# Side-chain changes in a minibinder for a Bacteroidales superoxide dismutase

A loop tryptophan was the most distinctive residue of the site on this target, a Bacteroidales protein annotated as superoxide dismutase (the sequence may be a single domain). The site also took in a helix and a second loop bearing a histidine among acidic residues.

Target sequence: MKFLATEQEIARADWTNKQSVLEAEARLVYTLYSEGTIREIYFTEEHDAILILETQSKEECLQILSTFPLVRGKLIRFDVKELLPYTGFQRLFKDHSTED

Starting binder, 65 residues: NAELRRYYRSLRRQAREMLRVTEDWAARYGDSDDPEEQLILFWFERIYPKLLRKMAAVAAEIAAS

All structures and effects on binding were computed, and none was measured. The binder's first helix lay along target residues R12 to E23, while its second reached W15, the target helix from Q19 to Y30, and the region from F43 to D48. Each round made one mutation in the template, the best design up to that point.

## Round 1: W43→Y

When W43→Y was introduced, the predicted complex was tighter. The tryptophan, in the binder's second helix, had packed against target E25, A26, V29 and F43. Tyrosine kept the first three, and binder I40 gained contact with target A26. The smaller ring may have fitted more easily against the target helix. The mutant became the template.

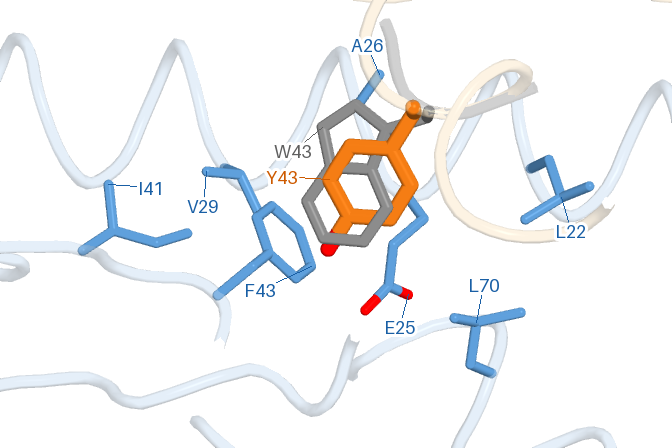
W43→Y near target E25, A26, V29 and F43, with the old side chain gray, the new one orange and target residues blue. Dashes in these pictures mark polar contacts in a single prediction; the text goes by what most predictions agree on, which may be fewer bonds.

## Round 2: E36→I

Where E36→I was made, predicted affinity was preserved. The glutamate, early in the second helix, lay against target R27 and Y30 and formed a salt bridge with R27. Isoleucine retained the packing without the charge pair, and binder I40 lost contact with target A26. The salt bridge appeared dispensable when packing remained. The template kept E36.

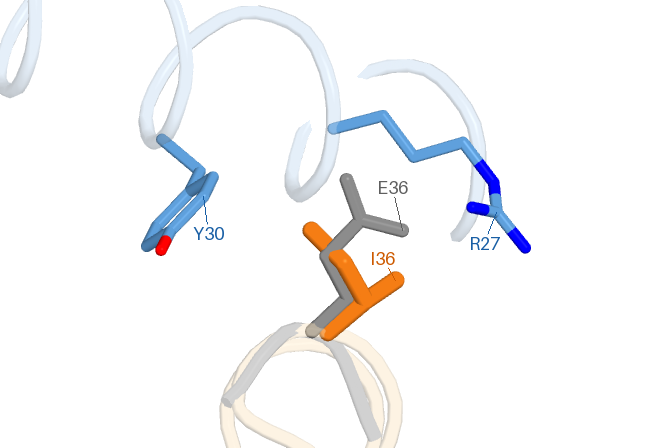
E36→I beside target R27 and Y30.

## Round 3: K54→I

K54→I gave a worse predicted binder. Both side chains, late in the second helix, only grazed target E9. Nearby, binder K50 lost its contacts with target H47 and gained one with W15, while binder R53 picked up a salt bridge to target E9 and a hydrogen bond to the E46 backbone. Removing a positive charge near an acidic residue may have been costly, although the contacts gave no clear explanation. K54 was retained.

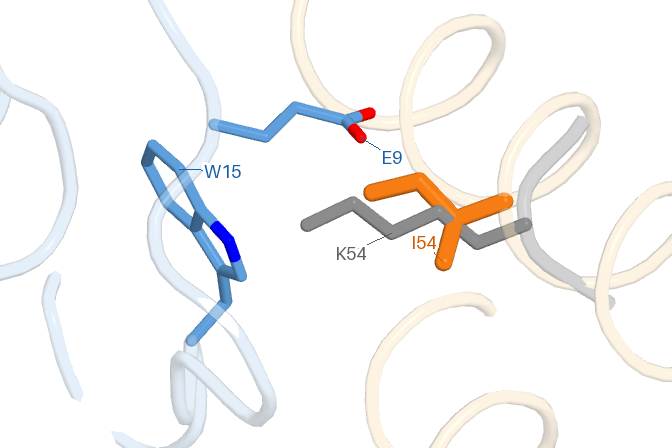
K54→I with target E9 and W15.

## Round 4: K50→V

The modelled interface of K50→V was likely as good as the template's. This second-helix lysine had formed salt bridges with target E7 and D48, packed on H47 and hydrogen-bonded to its backbone. Valine kept only the packing. The lost polar bonds may have been worth little, since exposed charged groups give up favorable contacts with water in order to pair. The mutation was not adopted.

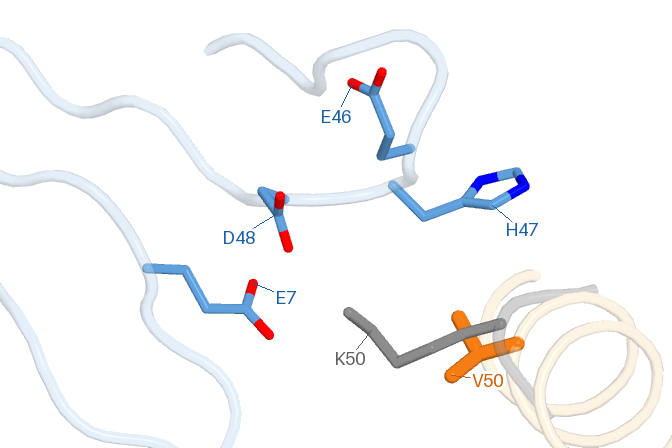
K50→V among target E7, H47 and D48.

## Round 5: R53→K

If tested, R53→K would be expected to come out level with the template. Arginine, in the second helix, rested against target E46, which lysine scarcely reached. The positive charge was conserved beside this acidic loop, and close packing there seemed to matter little. R53 stayed.

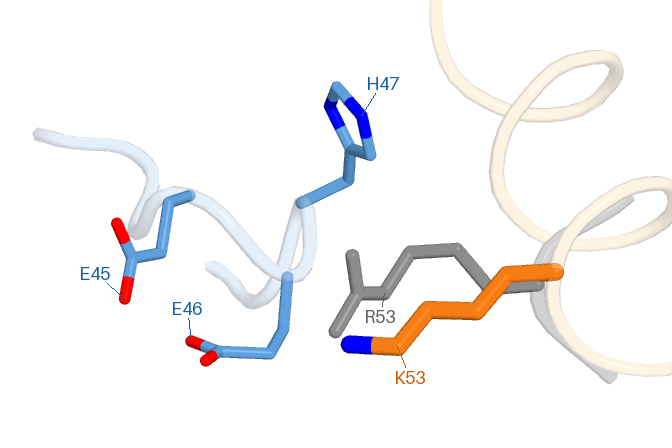
R53→K facing target E45, E46 and H47.

## Round 6: E17→H

With E17→H introduced, the modelled complex was weaker. The glutamate, in the first helix, packed on target T16 and hydrogen-bonded to the N17 backbone. Histidine kept both interactions and added packing on N17, so the contacts did not account for the decline. Loss of the negative charge or a poorer fit of the rigid ring were possible causes. The template kept E17.

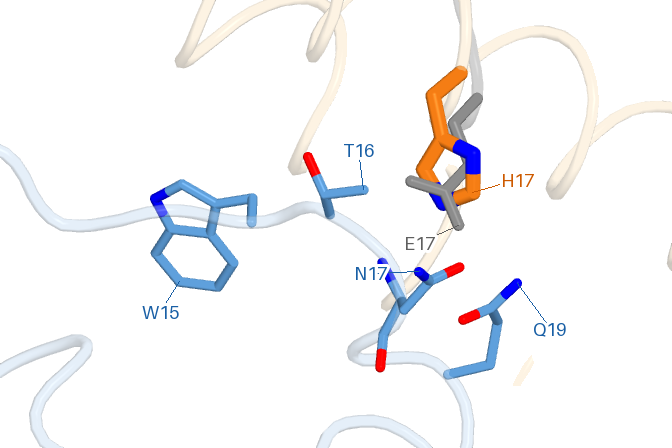
E17→H next to target T16 and N17.

## Round 7: R46→Q

Where R46→Q was made, predicted affinity climbed. In the template, this arginine in the middle of the second helix only packed on target F43. Glutamine held that contact and added a hydrogen bond to target H47. A shorter, neutral amide, able to donate or accept hydrogen bonds, plausibly suited the histidine better than a long cation did. The mutation joined Y43 in the template.

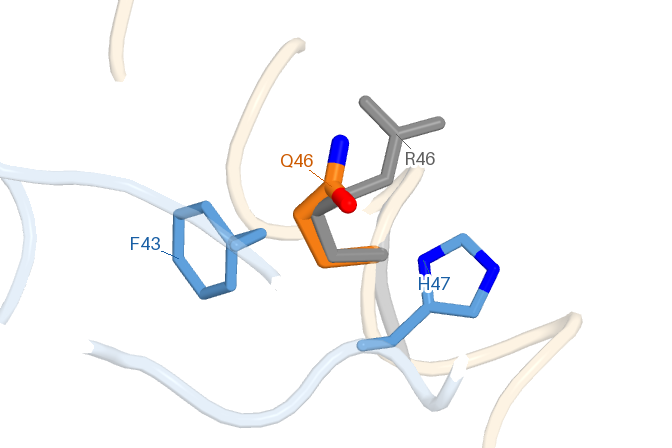
R46→Q beside target F43 and H47.

## Round 8: R53→K

R53→K, now on the Q46 template, brought no change in predicted binding. Arginine packed on target E46, whereas lysine packed on both E46 and H47 and hydrogen-bonded to the E45 backbone. The extra contacts yielded no benefit, which suggested that a flexible cation could sit along this loop in several comparable ways. R53 was kept.

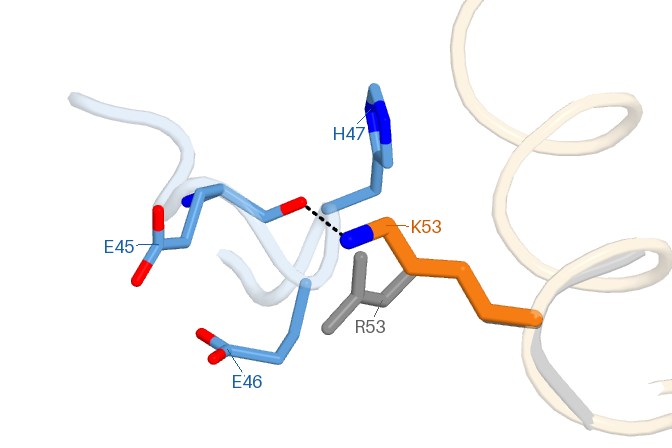
R53→K on the Q46 template, with target E45, E46 and H47.

## Round 9: Y43→K

The computed interface of Y43→K was probably on a par with the template's. Tyrosine here touched target E25, A26 and F43, and lysine lay against L22 and A26 instead. Binder I40 lost target A26, while binder F44 gained packing on target E23 and binder K54 a salt bridge with target E9.

An aromatic ring thus seemed unnecessary, perhaps because the hydrocarbon part of lysine could supply the packing. Together with round 1, this pointed to relief from tryptophan's bulk as the likelier source of that earlier gain. Y43 remained.

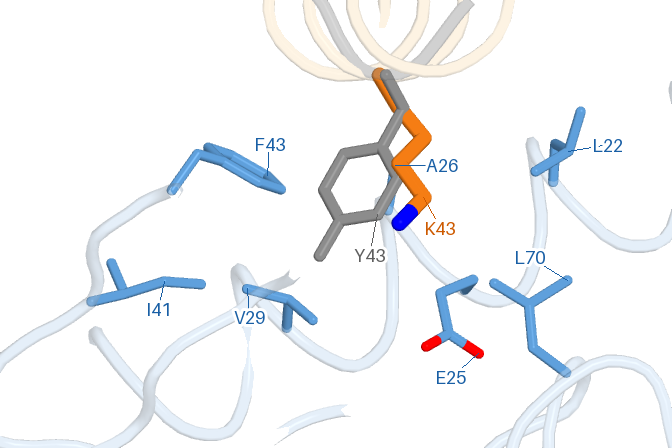
Y43→K near target L22, E25, A26 and F43.

## Round 10: P49→Y

In a test, P49→Y would be expected to finish ahead of the template. Both residues packed on target H47, but tyrosine offered a broad ring and restored the backbone NH that proline lacks, which may have regularized the second helix.

Other contacts shifted as well. Binder I40 reached target R27, binder F44 reached target E23, and binder R53 hydrogen-bonded to the target E45 backbone. Binder Q14 and K54 lost packing on target W15 and E9, respectively. The effects of adding the ring and removing proline could not be separated. Y49 was carried forward with Y43 and Q46.

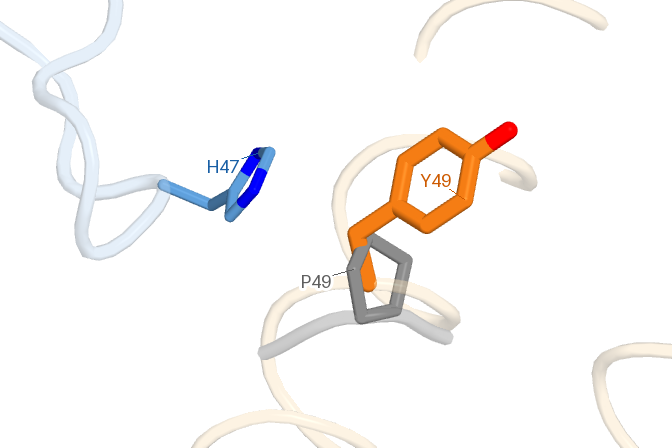
P49→Y against target H47.

## Round 11: Q46→N

When Q46→N was introduced, the predicted complex was no different in strength. Asparagine preserved glutamine's packing on target F43 and its hydrogen bond to H47, and it added packing on H47 and a bond to that residue's backbone. The equivalence supported the idea that the amide group mattered more than its exact reach. Q46 was retained.

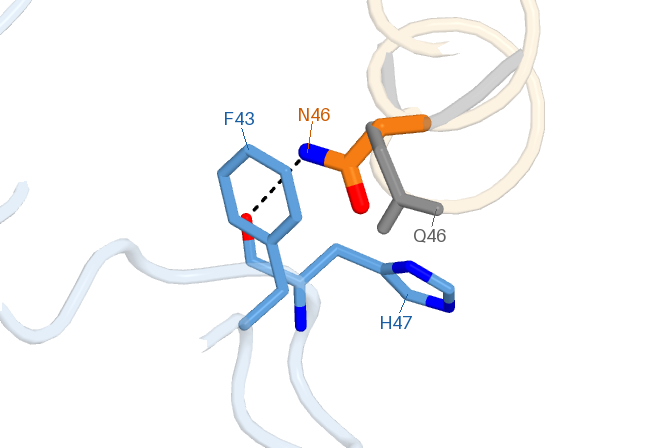
Q46→N with target F43 and H47.

## Round 12: M18→I

With M18→I in place, expected affinity held steady. Methionine extended from the first helix to pack on target L22. The shorter, branched isoleucine only brushed L22 and W15, and binder F44 lost contact with target E23. This hydrophobic position apparently tolerated a looser fit. The template kept M18.

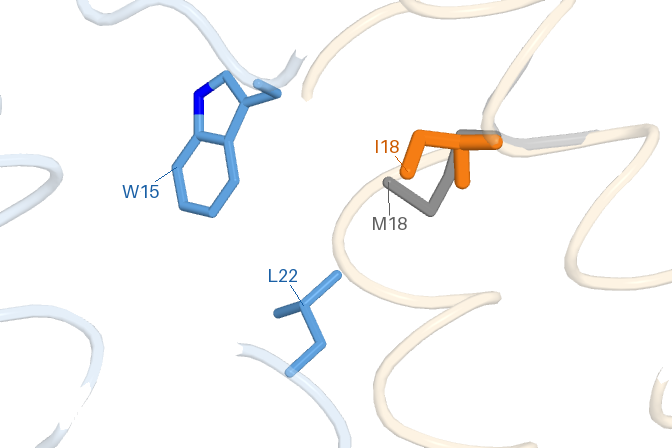
M18→I beside target W15 and L22.

## Round 13: I47→V

I47→V left predicted binding unchanged. Both residues packed from the second helix onto target W15 and L22, and binder K50 gained contact with W15 in the mutant. Valine, one carbon smaller, seemed sufficient to cover this nonpolar patch. I47 stayed in place.

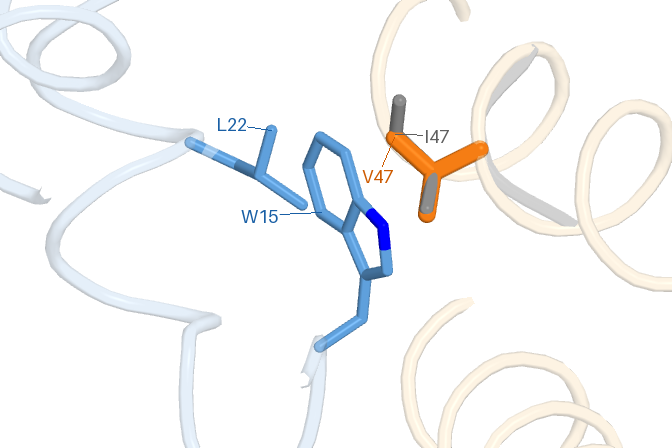
I47→V against target W15 and L22.

## Round 14: I40→V

The modelled interface of I40→V likely matched that of the template. Isoleucine, in the second helix, lay across target E23, A26 and R27. Valine kept E23 and A26 but fell short of R27, and binder F44 lost target E23. The smaller branched side chain appeared to provide enough packing on the target helix. The mutation was not taken up.

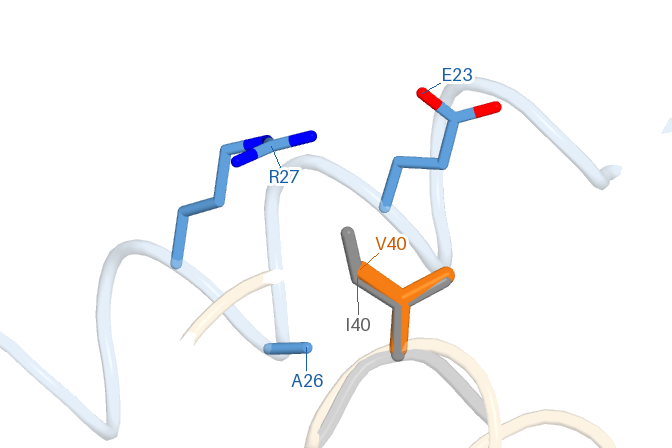
I40→V along target E23, A26 and R27.

## Round 15: E3→Q

If tested, E3→Q should, by prediction, perform about as well as the template. The glutamate, at the start of the first helix, formed a salt bridge with target R12, while neutral glutamine made only marginal contact. This charge pair at the edge of the interface evidently contributed little in the model. E3 was kept.

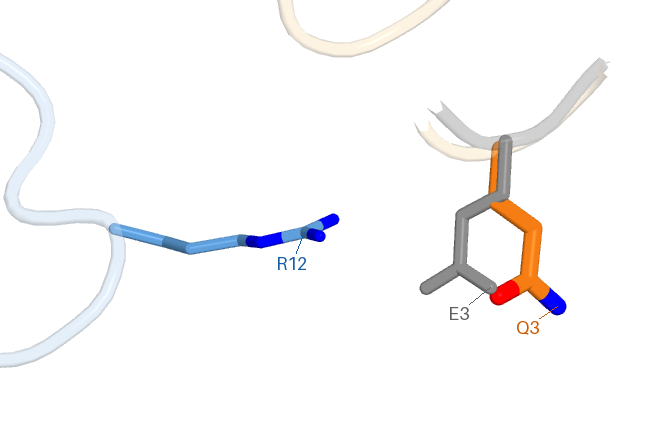
E3→Q near target R12.

## Round 16: R53→K

When R53→K was introduced on the Y49 template, the modelled complex was neither tighter nor weaker. Arginine now packed on target E45, E46 and H47 and hydrogen-bonded to the E45 backbone. Lysine merely skimmed E45 and H47, while binder K50 gained contact with target W15. As in rounds 5 and 8, the two cations appeared interchangeable despite their differing contacts. R53 remained.

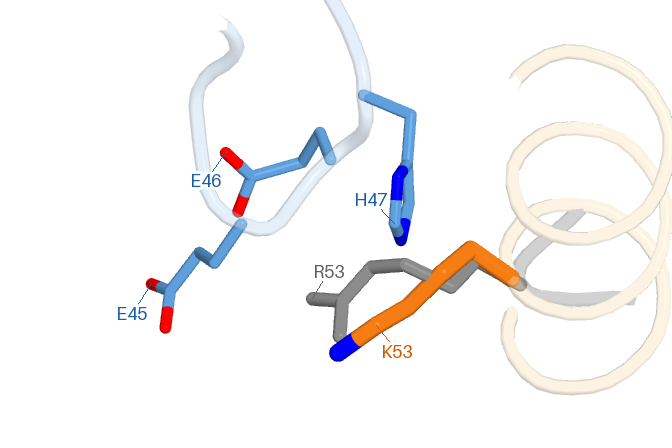
R53→K on the Y49 template, with target E45, E46 and H47.

## Round 17: Q14→F

Where Q14→F was made, predicted affinity slipped. Glutamine, in the first helix, packed on target D14 and hydrogen-bonded to the W15 backbone. Phenylalanine spread over D14, W15 and T16 but could not form that bond, and binder K50 lost its hydrogen bond to the target H47 backbone. Covering a polar backbone group without offering it a partner may have outweighed the added packing. Q14 was retained.

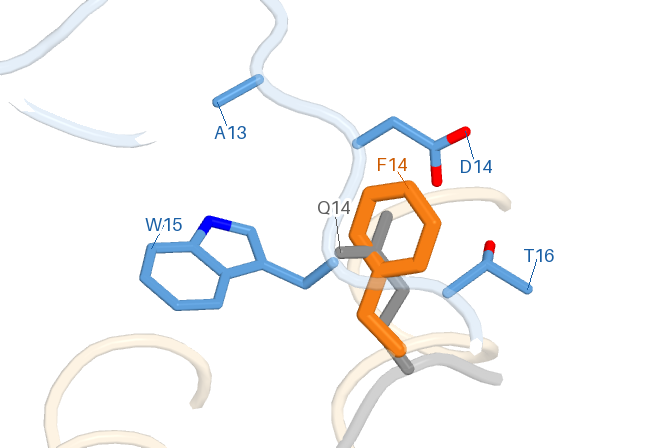
Q14→F beside target D14, W15 and T16.

## The best design

The template from round 10, carrying W43→Y/R46→Q/P49→Y, was the best overall. It was predicted to bind far better than the starting design, and its interface was modelled with confidence.

Final sequence: NAELRRYYRSLRRQAREMLRVTEDWAARYGDSDDPEEQLILFYFEQIYYKLLRKMAAVAAEIAAS

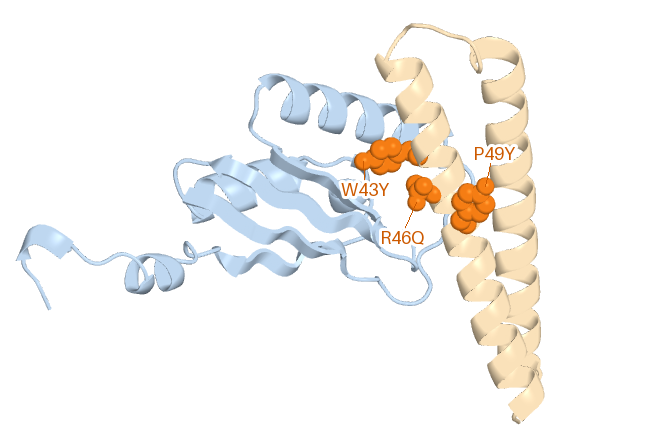
The whole final complex, with the target pale blue, the binder pale orange and the side chains that differ from the start shown as orange spheres.

## What the predictions favored against this target

The predicted gains all came from binder positions 43, 46 and 49, facing the target helix, F43 and H47. At 43, the predictions favored a side chain less bulky than tryptophan, with tyrosine and lysine about equal. At 46, they favored a neutral amide able to hydrogen-bond to target H47, and at 49, tyrosine over proline.

Binder M18, I40, F44, I47 and L51 supplied nonpolar packing across target W15 and the helix bearing L22 and A26. Modest hydrophobic substitutions were tolerated at 18, 40 and 47, while 44 and 51 went untested. Along the target loop from D14 to N17, the predictions favored the flexible polar residues Q14 and E17, both bonded to its backbone. They also favored keeping lysine at 54, near target E9.

The salt bridges from binder positions 3, 36 and 50 were individually dispensable, and either arginine or lysine served at 53. The choices to avoid, according to the predictions, were phenylalanine at 14, histidine at 17, tryptophan at 43, arginine at 46, proline at 49 and isoleucine at 54.